# Fitting a minibinder to a DUF7210 domain-containing protein

How can a binder cover greasy side chains while satisfying the charges beside them? This site on a DUF7210 domain-containing protein from Fusobacteriaceae combines a strand edge, hydrophobic residues and carboxylates that are costly to take out of water.

The target sequence: MKKCKVKITAIEYKGKIYKPGEIIQLDDKDAEDLIKSDFVTEIKSQFQEEKTPEELAFEKRRKELDDLNISELKEIAEDMDLELKVTRKAEIIEVIIEAEDEL

The starting minibinder, 77 residues long: SLAGYDIKLYFEIGGYFLVFAASKNGNVAARIRRLPGAVLSPEVRREMRDVISRFRRFALSRNGSLEEVDALEREIN

Predicted complex (target, then binder):
């Protein structure tokens, strides 16, 4: 079993649906295949337990942005002078979060 | 019906609904449905090609059959 984070789209795995940003436990072969195809990223971190406050802040911000519609998210990106080359809501959210972290 | 598939990847891109599925035995399936009002713009087509390419890599890692993936790619070209 490997712990992974869902990247770009919802995954139904063994009857349960996981949204982008959620943690999914995958059998080793399934994880390998989904990582190689870039649908998930593996979570290998002793540091996740040590950096919980930072991780919680990112998760909270991601949820706040997910409550907005795409038009509102594009307005936020425009205010930050970001050029959006992606059209999916989850990808737009990640671009905004990455830019906010670099300020 | 995709009832026999353990892994399903759900996309909604520009009003198109795509489902990619895989079983533990290596079988894969790809389905597309156009929702009312959907337009296949250049941006939508590009994004669909990207996710199809990702699923192609996934399908190769599991079973090698690309028949449904190839058919789907032809539909959006």
């Amino acid at each position: 079993m490997k712990k992974c984070k869902v990247k770009i789209t919802a995954i139904e795995y063994k009857g349960k649906i996981y949204k982008p940003g959620e943690i999914i436990q995958l059998d080793d072969k399934d994880a390998e295949d989904l990582i190689k195809s870039d649908f998930v990223t593996e979570i290998k971190s002793q540091f996740q337990e040590e950096k919980t406050p930072e991780e919680l802040a990112f998760e909270k911000r991601r949820k706040e942005l997910d409550d907005l519609n795409i038009s509102e998210l594009k307005e936020i990106a425009e205010d930050m002078d970001l050029e959006l080359k992606v059209t999916r809501k989850a990808e737009i959210i990640e671009v905004i979060i990455e830019a906010e972290d670099e300020l | 019906s995709l009832a026999g598939y353990d892994i399903k990847l759900y996309f909604e891109i520009g009003g198109y609904f795509l489902v990619f599925a895989a079983s533990k035995n290596g079988n894969v399936a790809a389905r597309i449905r156009r929702l009312p009002g959907a337009v296949l713009s250049p941006e939508v087509r590009r994004e669909m090609r990207d996710v199809i390419s990702r699923f192609r890599r996934f399908a190769l890692s599991r079973n090698g059959s690309l028949e449904e993936v190839d058919a789907l790619e032809r539909e959006i070209n």

However plausible they seem, the structures and binding effects here are computed predictions, not measurements. Every mutation is in the binder, and each mutant is compared with the working design, the best so far.

## Arg62 to His

Problem: Arg62, in the binder's first helix, forms salt bridges with target Asp30 and Asp33. What happens with a shorter, mostly neutral histidine?

Solution: Predicted affinity increases, and this becomes the working design. His62 hydrogen-bonds to target Asp33, while binder Phe55 gains contact with target Phe39. The contacts do not clearly explain why this outweighs the lost salt bridges.

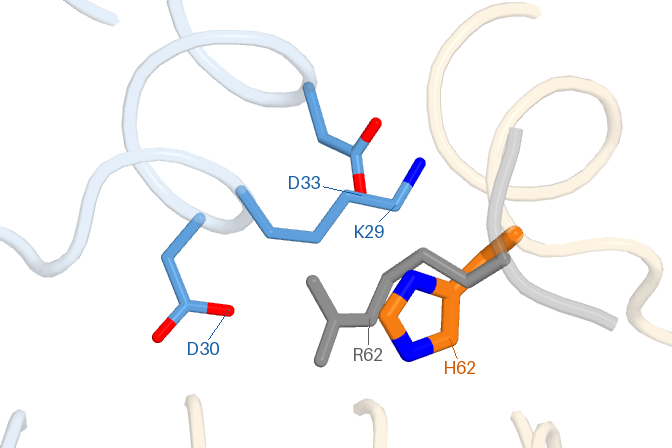
Arg62 to His beside target Lys29, Asp30 and Asp33, with the old side chain gray, the new orange and target residues blue. These views use one predicted model apiece and draw its polar contacts as dashes; the text goes by what most predictions agree on, which may be fewer bonds.

## Tyr10 to Asn, Phe11 to Val, Arg54 to Lys, Phe58 to Leu

Problem: In the binder's first strand, Tyr10 touches target Ala10 and Glu12, and Phe11 touches target Thr9. In the helix, Arg54 pairs with target Asp38, and Phe58 covers target Asp33 and Leu34. How do smaller replacements fare?

Solution: They are predicted to be damaging and are dropped. Asn10 loses target Glu12, and Lys54 keeps the salt bridge but loses a hydrogen bond to Asp38's backbone. Either loss may contribute.

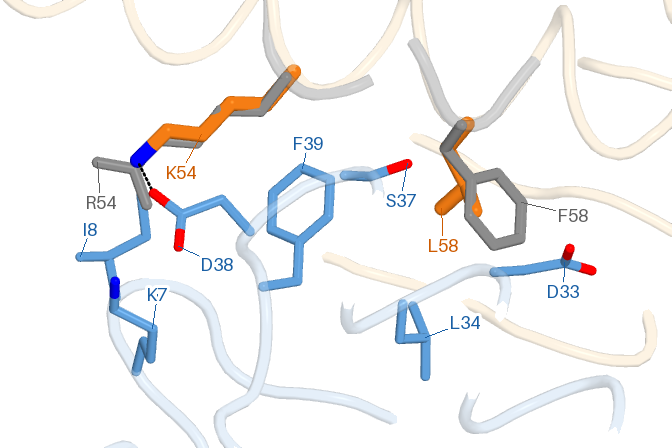
Arg54 to Lys and Phe58 to Leu near target Leu34, Asp38 and Phe39.

## Val39 to Glu, Val51 to Thr, Arg57 to Lys, Leu60 to Lys

Problem: From the helix, Val51 rests on target Ile8 and Phe39, and Arg57 hydrogen-bonds to the backbone of target Ser37. Binder Val39 and Leu60 make no lasting contact. Does a more polar set suit?

Solution: Predicted affinity decreases, so the working design stands. Thr51 only grazes the hydrophobic patch and Lys57 loses the hydrogen bond, both plausible costs.

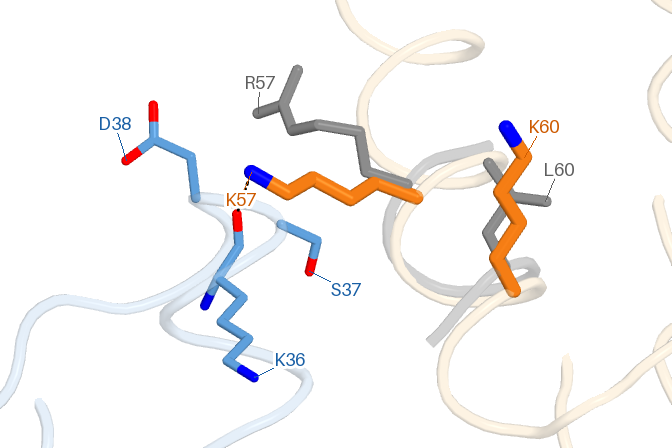
Arg57 to Lys and Leu60 to Lys near target Lys36, Ser37 and Asp38.

## Leu9 to Ile, Arg54 to His, Phe58 to Tyr, Ser61 to Arg

Problem: Strand residue Leu9 touches target Ile11 and Phe39. Binder Arg54 holds target Asp38, while Phe58 and Ser61 meet target Asp33. What follows from changing all four?

Solution: The combination is predicted to be damaging and is set aside. Arg61 pairs with target Glu32 and Asp33 but approaches the target's positive Lys36, and His54 loses the Asp38 salt bridge. These costs may outweigh the new pairing.

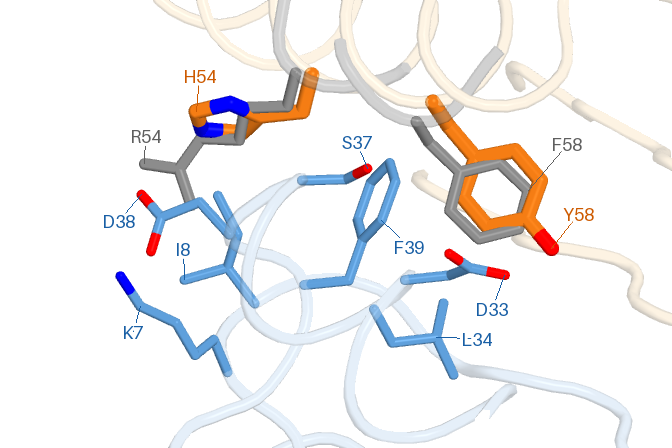
Arg54 to His and Phe58 to Tyr near target Ser37, Asp38 and Phe39.

## Asp6 to Glu, Val51 to Ile

Problem: Binder Asp6 skims the target from Glu12 to Lys14, and Val51 touches target Ile8 and Phe39. Does an extra carbon in each matter?

Solution: Predicted affinity is about the same, and neither is kept. Ile51 adds target Thr9, while Glu6 makes a backbone hydrogen bond with target Lys14 but nears the target's negative Asp30. Gains and repulsion may cancel.

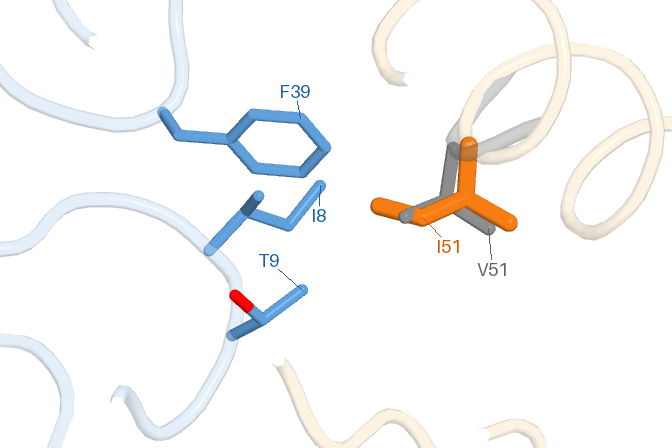
Val51 to Ile beside target Ile8, Thr9 and Phe39.

## Phe55 to Met

Problem: Helix residue Phe55 lies against target Phe39. Can flexible methionine stand in for the ring?

Solution: Predicted affinity decreases sharply, so Phe55 stays. Met55 hardly reaches Phe39, suggesting that this spot needs a broad, rigid surface as well as hydrophobicity.

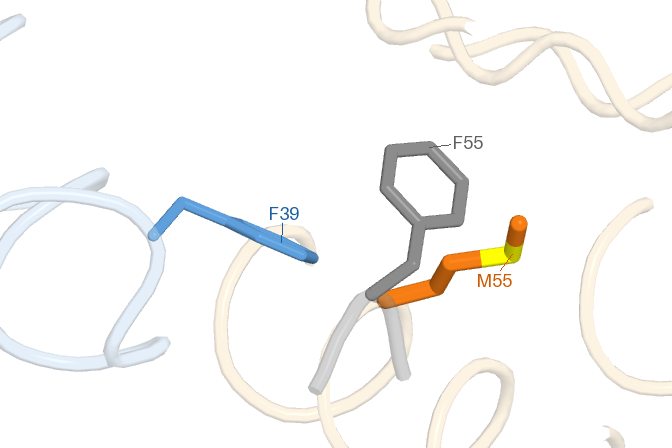
Phe55 to Met beside target Phe39.

## Phe58 to Leu, Ser61 to Leu

Problem: Phe58 covers target Asp33 and Leu34, and binder Ser61 hydrogen-bonds to that aspartate. What do two leucines do here?

Solution: The pair is predicted to be advantageous and is carried forward. Leu58 adds target Ser37 and Phe39, and Leu61 lies against target Asp33 and Lys36. Broader packing probably helps, since even charged residues offer carbon surface, though neither mutation is tested alone.

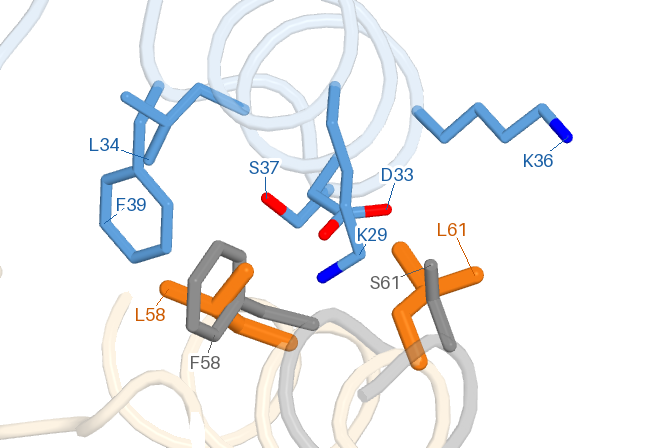
Phe58 to Leu and Ser61 to Leu near target Asp33, Leu34, Lys36 and Phe39.

## Asp6 to Glu, Ser53 to Glu, Leu61 to Ser, Glu68 to Ser

Problem: Leu61 contacts target Asp33 and Lys36. Binder Asp6 only brushes the target, and Ser53 and Glu68 have no stable contact. How does this set fare?

Solution: Modelled affinity decreases, and the mutant is dropped. Ser61 still touches Asp33 but loses Lys36, which fits a useful role for leucine, although the added negative charge could also matter.

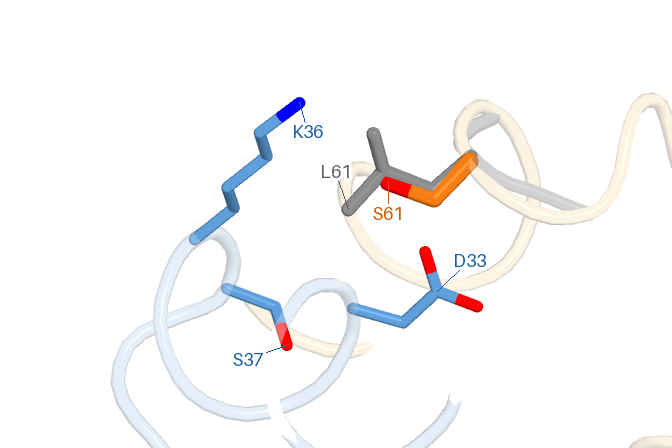
Leu61 to Ser beside target Asp33, Lys36 and Ser37.

## Ala59 to Val

Problem: Helix residue Ala59 has no regular partner on the target. Does extra bulk make a difference?

Solution: Valine is predicted to be tolerated, without a gain, and is not kept. It also finds no partner, probably explaining the indifference.

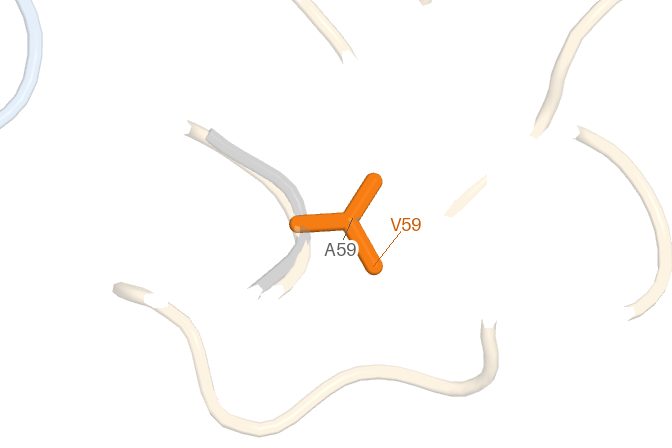
Ala59 to Val, with no target residue close enough to draw.

## Lys8 to Tyr, Arg54 to Lys

Problem: Strand residue Lys8 forms a salt bridge with target Glu12. Binder Arg54 holds target Asp38 and leans on target Ile8 and Phe39. What do a ring and a different cation bring?

Solution: Predicted affinity decreases, and neither is adopted. Tyr8 keeps the backbone pairing without the salt bridge, while Lys54 loses Ile8 and the bond to Asp38's backbone. Lysine may be unable to match arginine's branched hydrogen-bonding group.

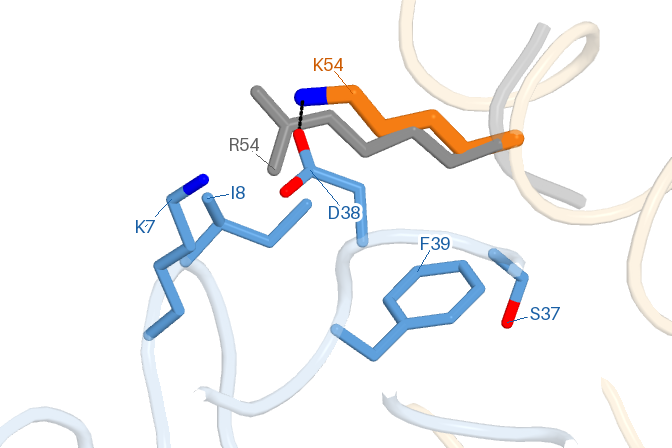
Arg54 to Lys near target Ile8, Asp38 and Phe39.

## Ile7 to Val, Lys8 to Ala, Leu58 to Phe, His62 to Arg

Problem: Ile7 touches target Tyr13 and Asp30, and binder Lys8 pairs with target Glu12. Binder Leu58 and His62 both meet target Asp33. What if the strand residues shrink and these helix positions revert?

Solution: Predicted affinity increases, and all four enter the working design. Val7 touches target Tyr13 and Leu34, Ala8 retains its backbone pairing, and Phe58 loses target Phe39. Arg62 bridges to target Asp30 and Asp33, while binder Ser1 and Lys24 engage target Glu12 and Asp27, respectively. Since histidine was favored earlier at position 62, arginine may depend on its neighbors or simply accompany helpful mutations.

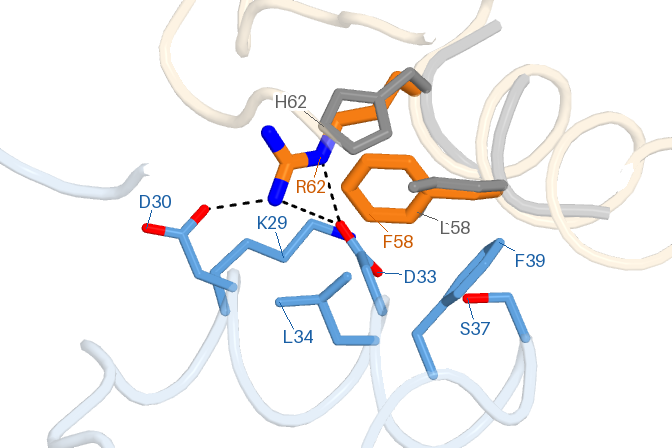
Leu58 to Phe and His62 to Arg near target Asp30, Asp33 and Leu34.

## Tyr10 to His, Arg54 to Glu, Leu61 to His, Arg62 to Leu

Problem: Tyr10 meets target Glu12, Leu61 meets target Asp33 and Lys36, and the arginines pair with target aspartates. What comes of this shift in charge?

Solution: It is predicted to be severely damaging and is discarded. The binder shifts position, and Glu54 pairs with target Arg88. The histidines make hydrogen bonds, but the aspartate salt bridges vanish, suggesting a poor match to this acidic surface.

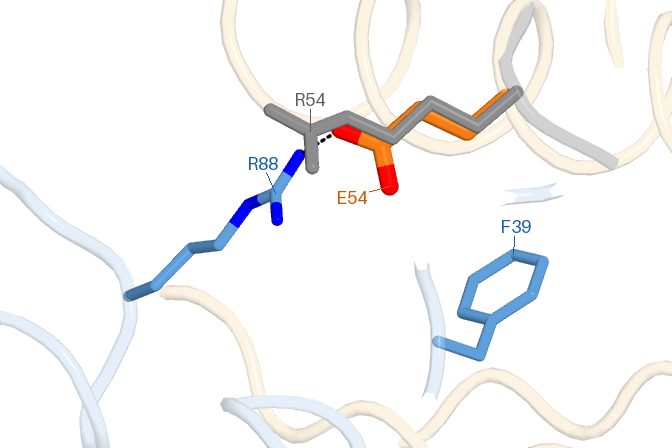
Arg54 to Glu near target Phe39 and Arg88, with the old binder laid onto the new pose.

## Arg62 to Tyr

Problem: Arg62 bridges to target Asp30 and Asp33. Can tyrosine serve instead?

Solution: Computed affinity decreases steeply, so arginine remains. Tyr62 hydrogen-bonds to Asp30 and touches Asp33, but binder Val7, Lys24 and Val51 lose contacts. Given histidine's earlier success, lost charge seems an incomplete explanation, and the larger ring may unsettle the interface.

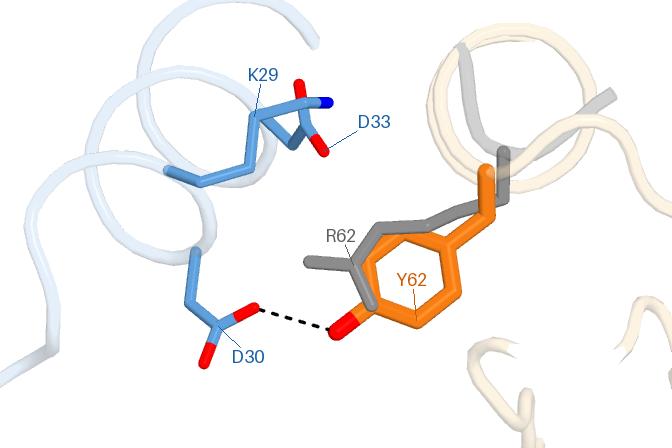
Arg62 to Tyr beside target Lys29, Asp30 and Asp33.

## Ser1 to His, Tyr10 to Val

Problem: The binder's terminal Ser1 and its Tyr10 hydrogen-bond to target Glu12, and the ring also covers target Ala10. What happens without their hydroxyls?

Solution: The mutant is predicted to bind more weakly and is dropped. His1 and Val10 retain only hydrogen bonds made through their backbones, so the lost side-chain contacts probably matter.

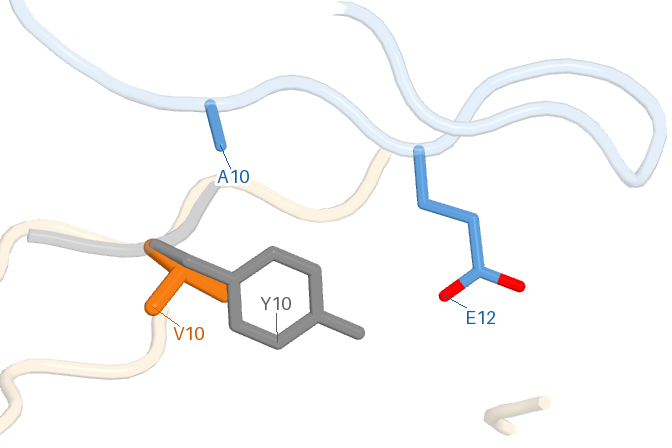
Tyr10 to Val beside target Ala10 and Glu12.

## Leu9 to Val

Problem: Leu9 reaches target Ile11 and Phe39. How does shorter, strand-favoring valine compare?

Solution: Predicted affinity is essentially unchanged, and leucine stays. Val9 trades target Ile11 for Thr9 while keeping Phe39, apparently an even exchange.

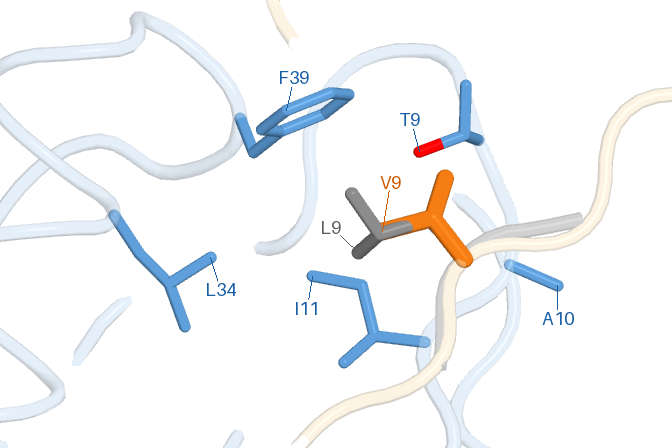
Leu9 to Val near target Thr9, Ile11 and Phe39.

## Lys24 to Gln, Arg54 to Lys, Arg57 to Glu, Arg62 to Met

Problem: Loop residue Lys24 pairs with target Asp27, while the arginines engage target Asp38, Ser37, Asp30 and Asp33. How does a less positive face fare?

Solution: It is predicted to be damaging and is not adopted. Gln24 and Met62 scarcely touch the target, and Lys54 and Glu57 lose hydrogen bonds to its backbone. Weaker charge pairing is a likely contributor.

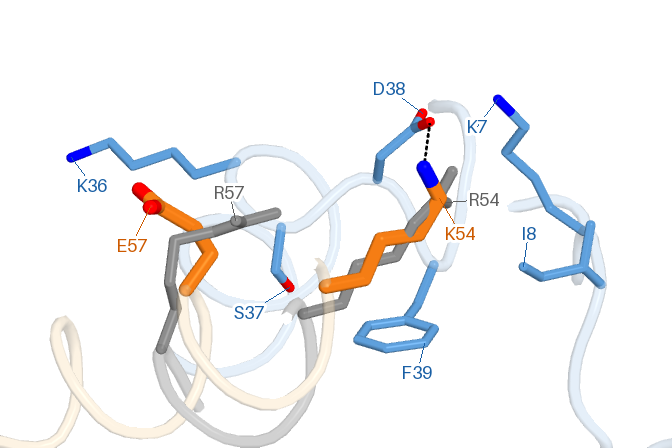
Arg54 to Lys and Arg57 to Glu near target Ser37, Asp38 and Phe39.

## What the target wants

The best design carries Ile7 to Val, Lys8 to Ala and Ser61 to Leu. Its interface is confidently modelled, and it is predicted to bind far better than the start.

Its sequence: SLAGYDVALYFEIGGYFLVFAASKNGNVAARIRRLPGAVLSPEVRREMRDVISRFRRFALLRNGSLEEVDALEREIN

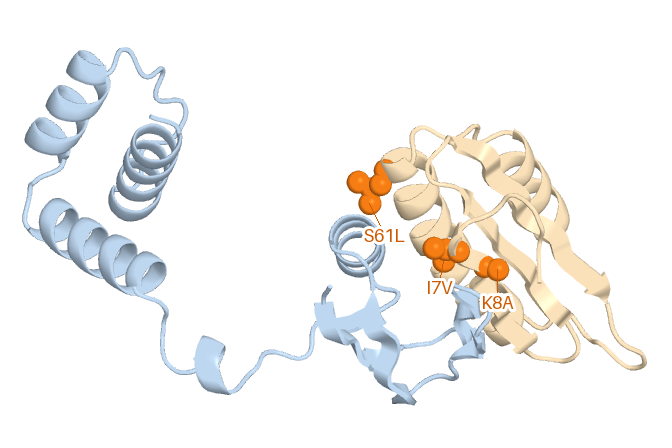
The final complex, with the target pale blue, the binder pale orange and side chains that differ from the start as orange spheres.

The predictions favor a binder strand that pairs with the backbone of target Ala10 and Glu12, with small residues at binder positions 7 and 8, leucine or valine at 9, and tyrosine at 10. On the binder helix, they favor valine or isoleucine at 51 and phenylalanine at 55 against target Phe39, with phenylalanine or leucine at 58 and leucine at 61. Around these, binder Arg54, Arg57 and Arg62 engage the target's aspartates and backbone, although histidine suits position 62 in the starting background.

The clearest things to avoid are methionine at 55 and tyrosine at 62, each predicted to be very costly alone. Less directly, the combined mutants argue against replacing Arg54 or Tyr10, or stripping positive charge from the helix that faces the target's aspartates.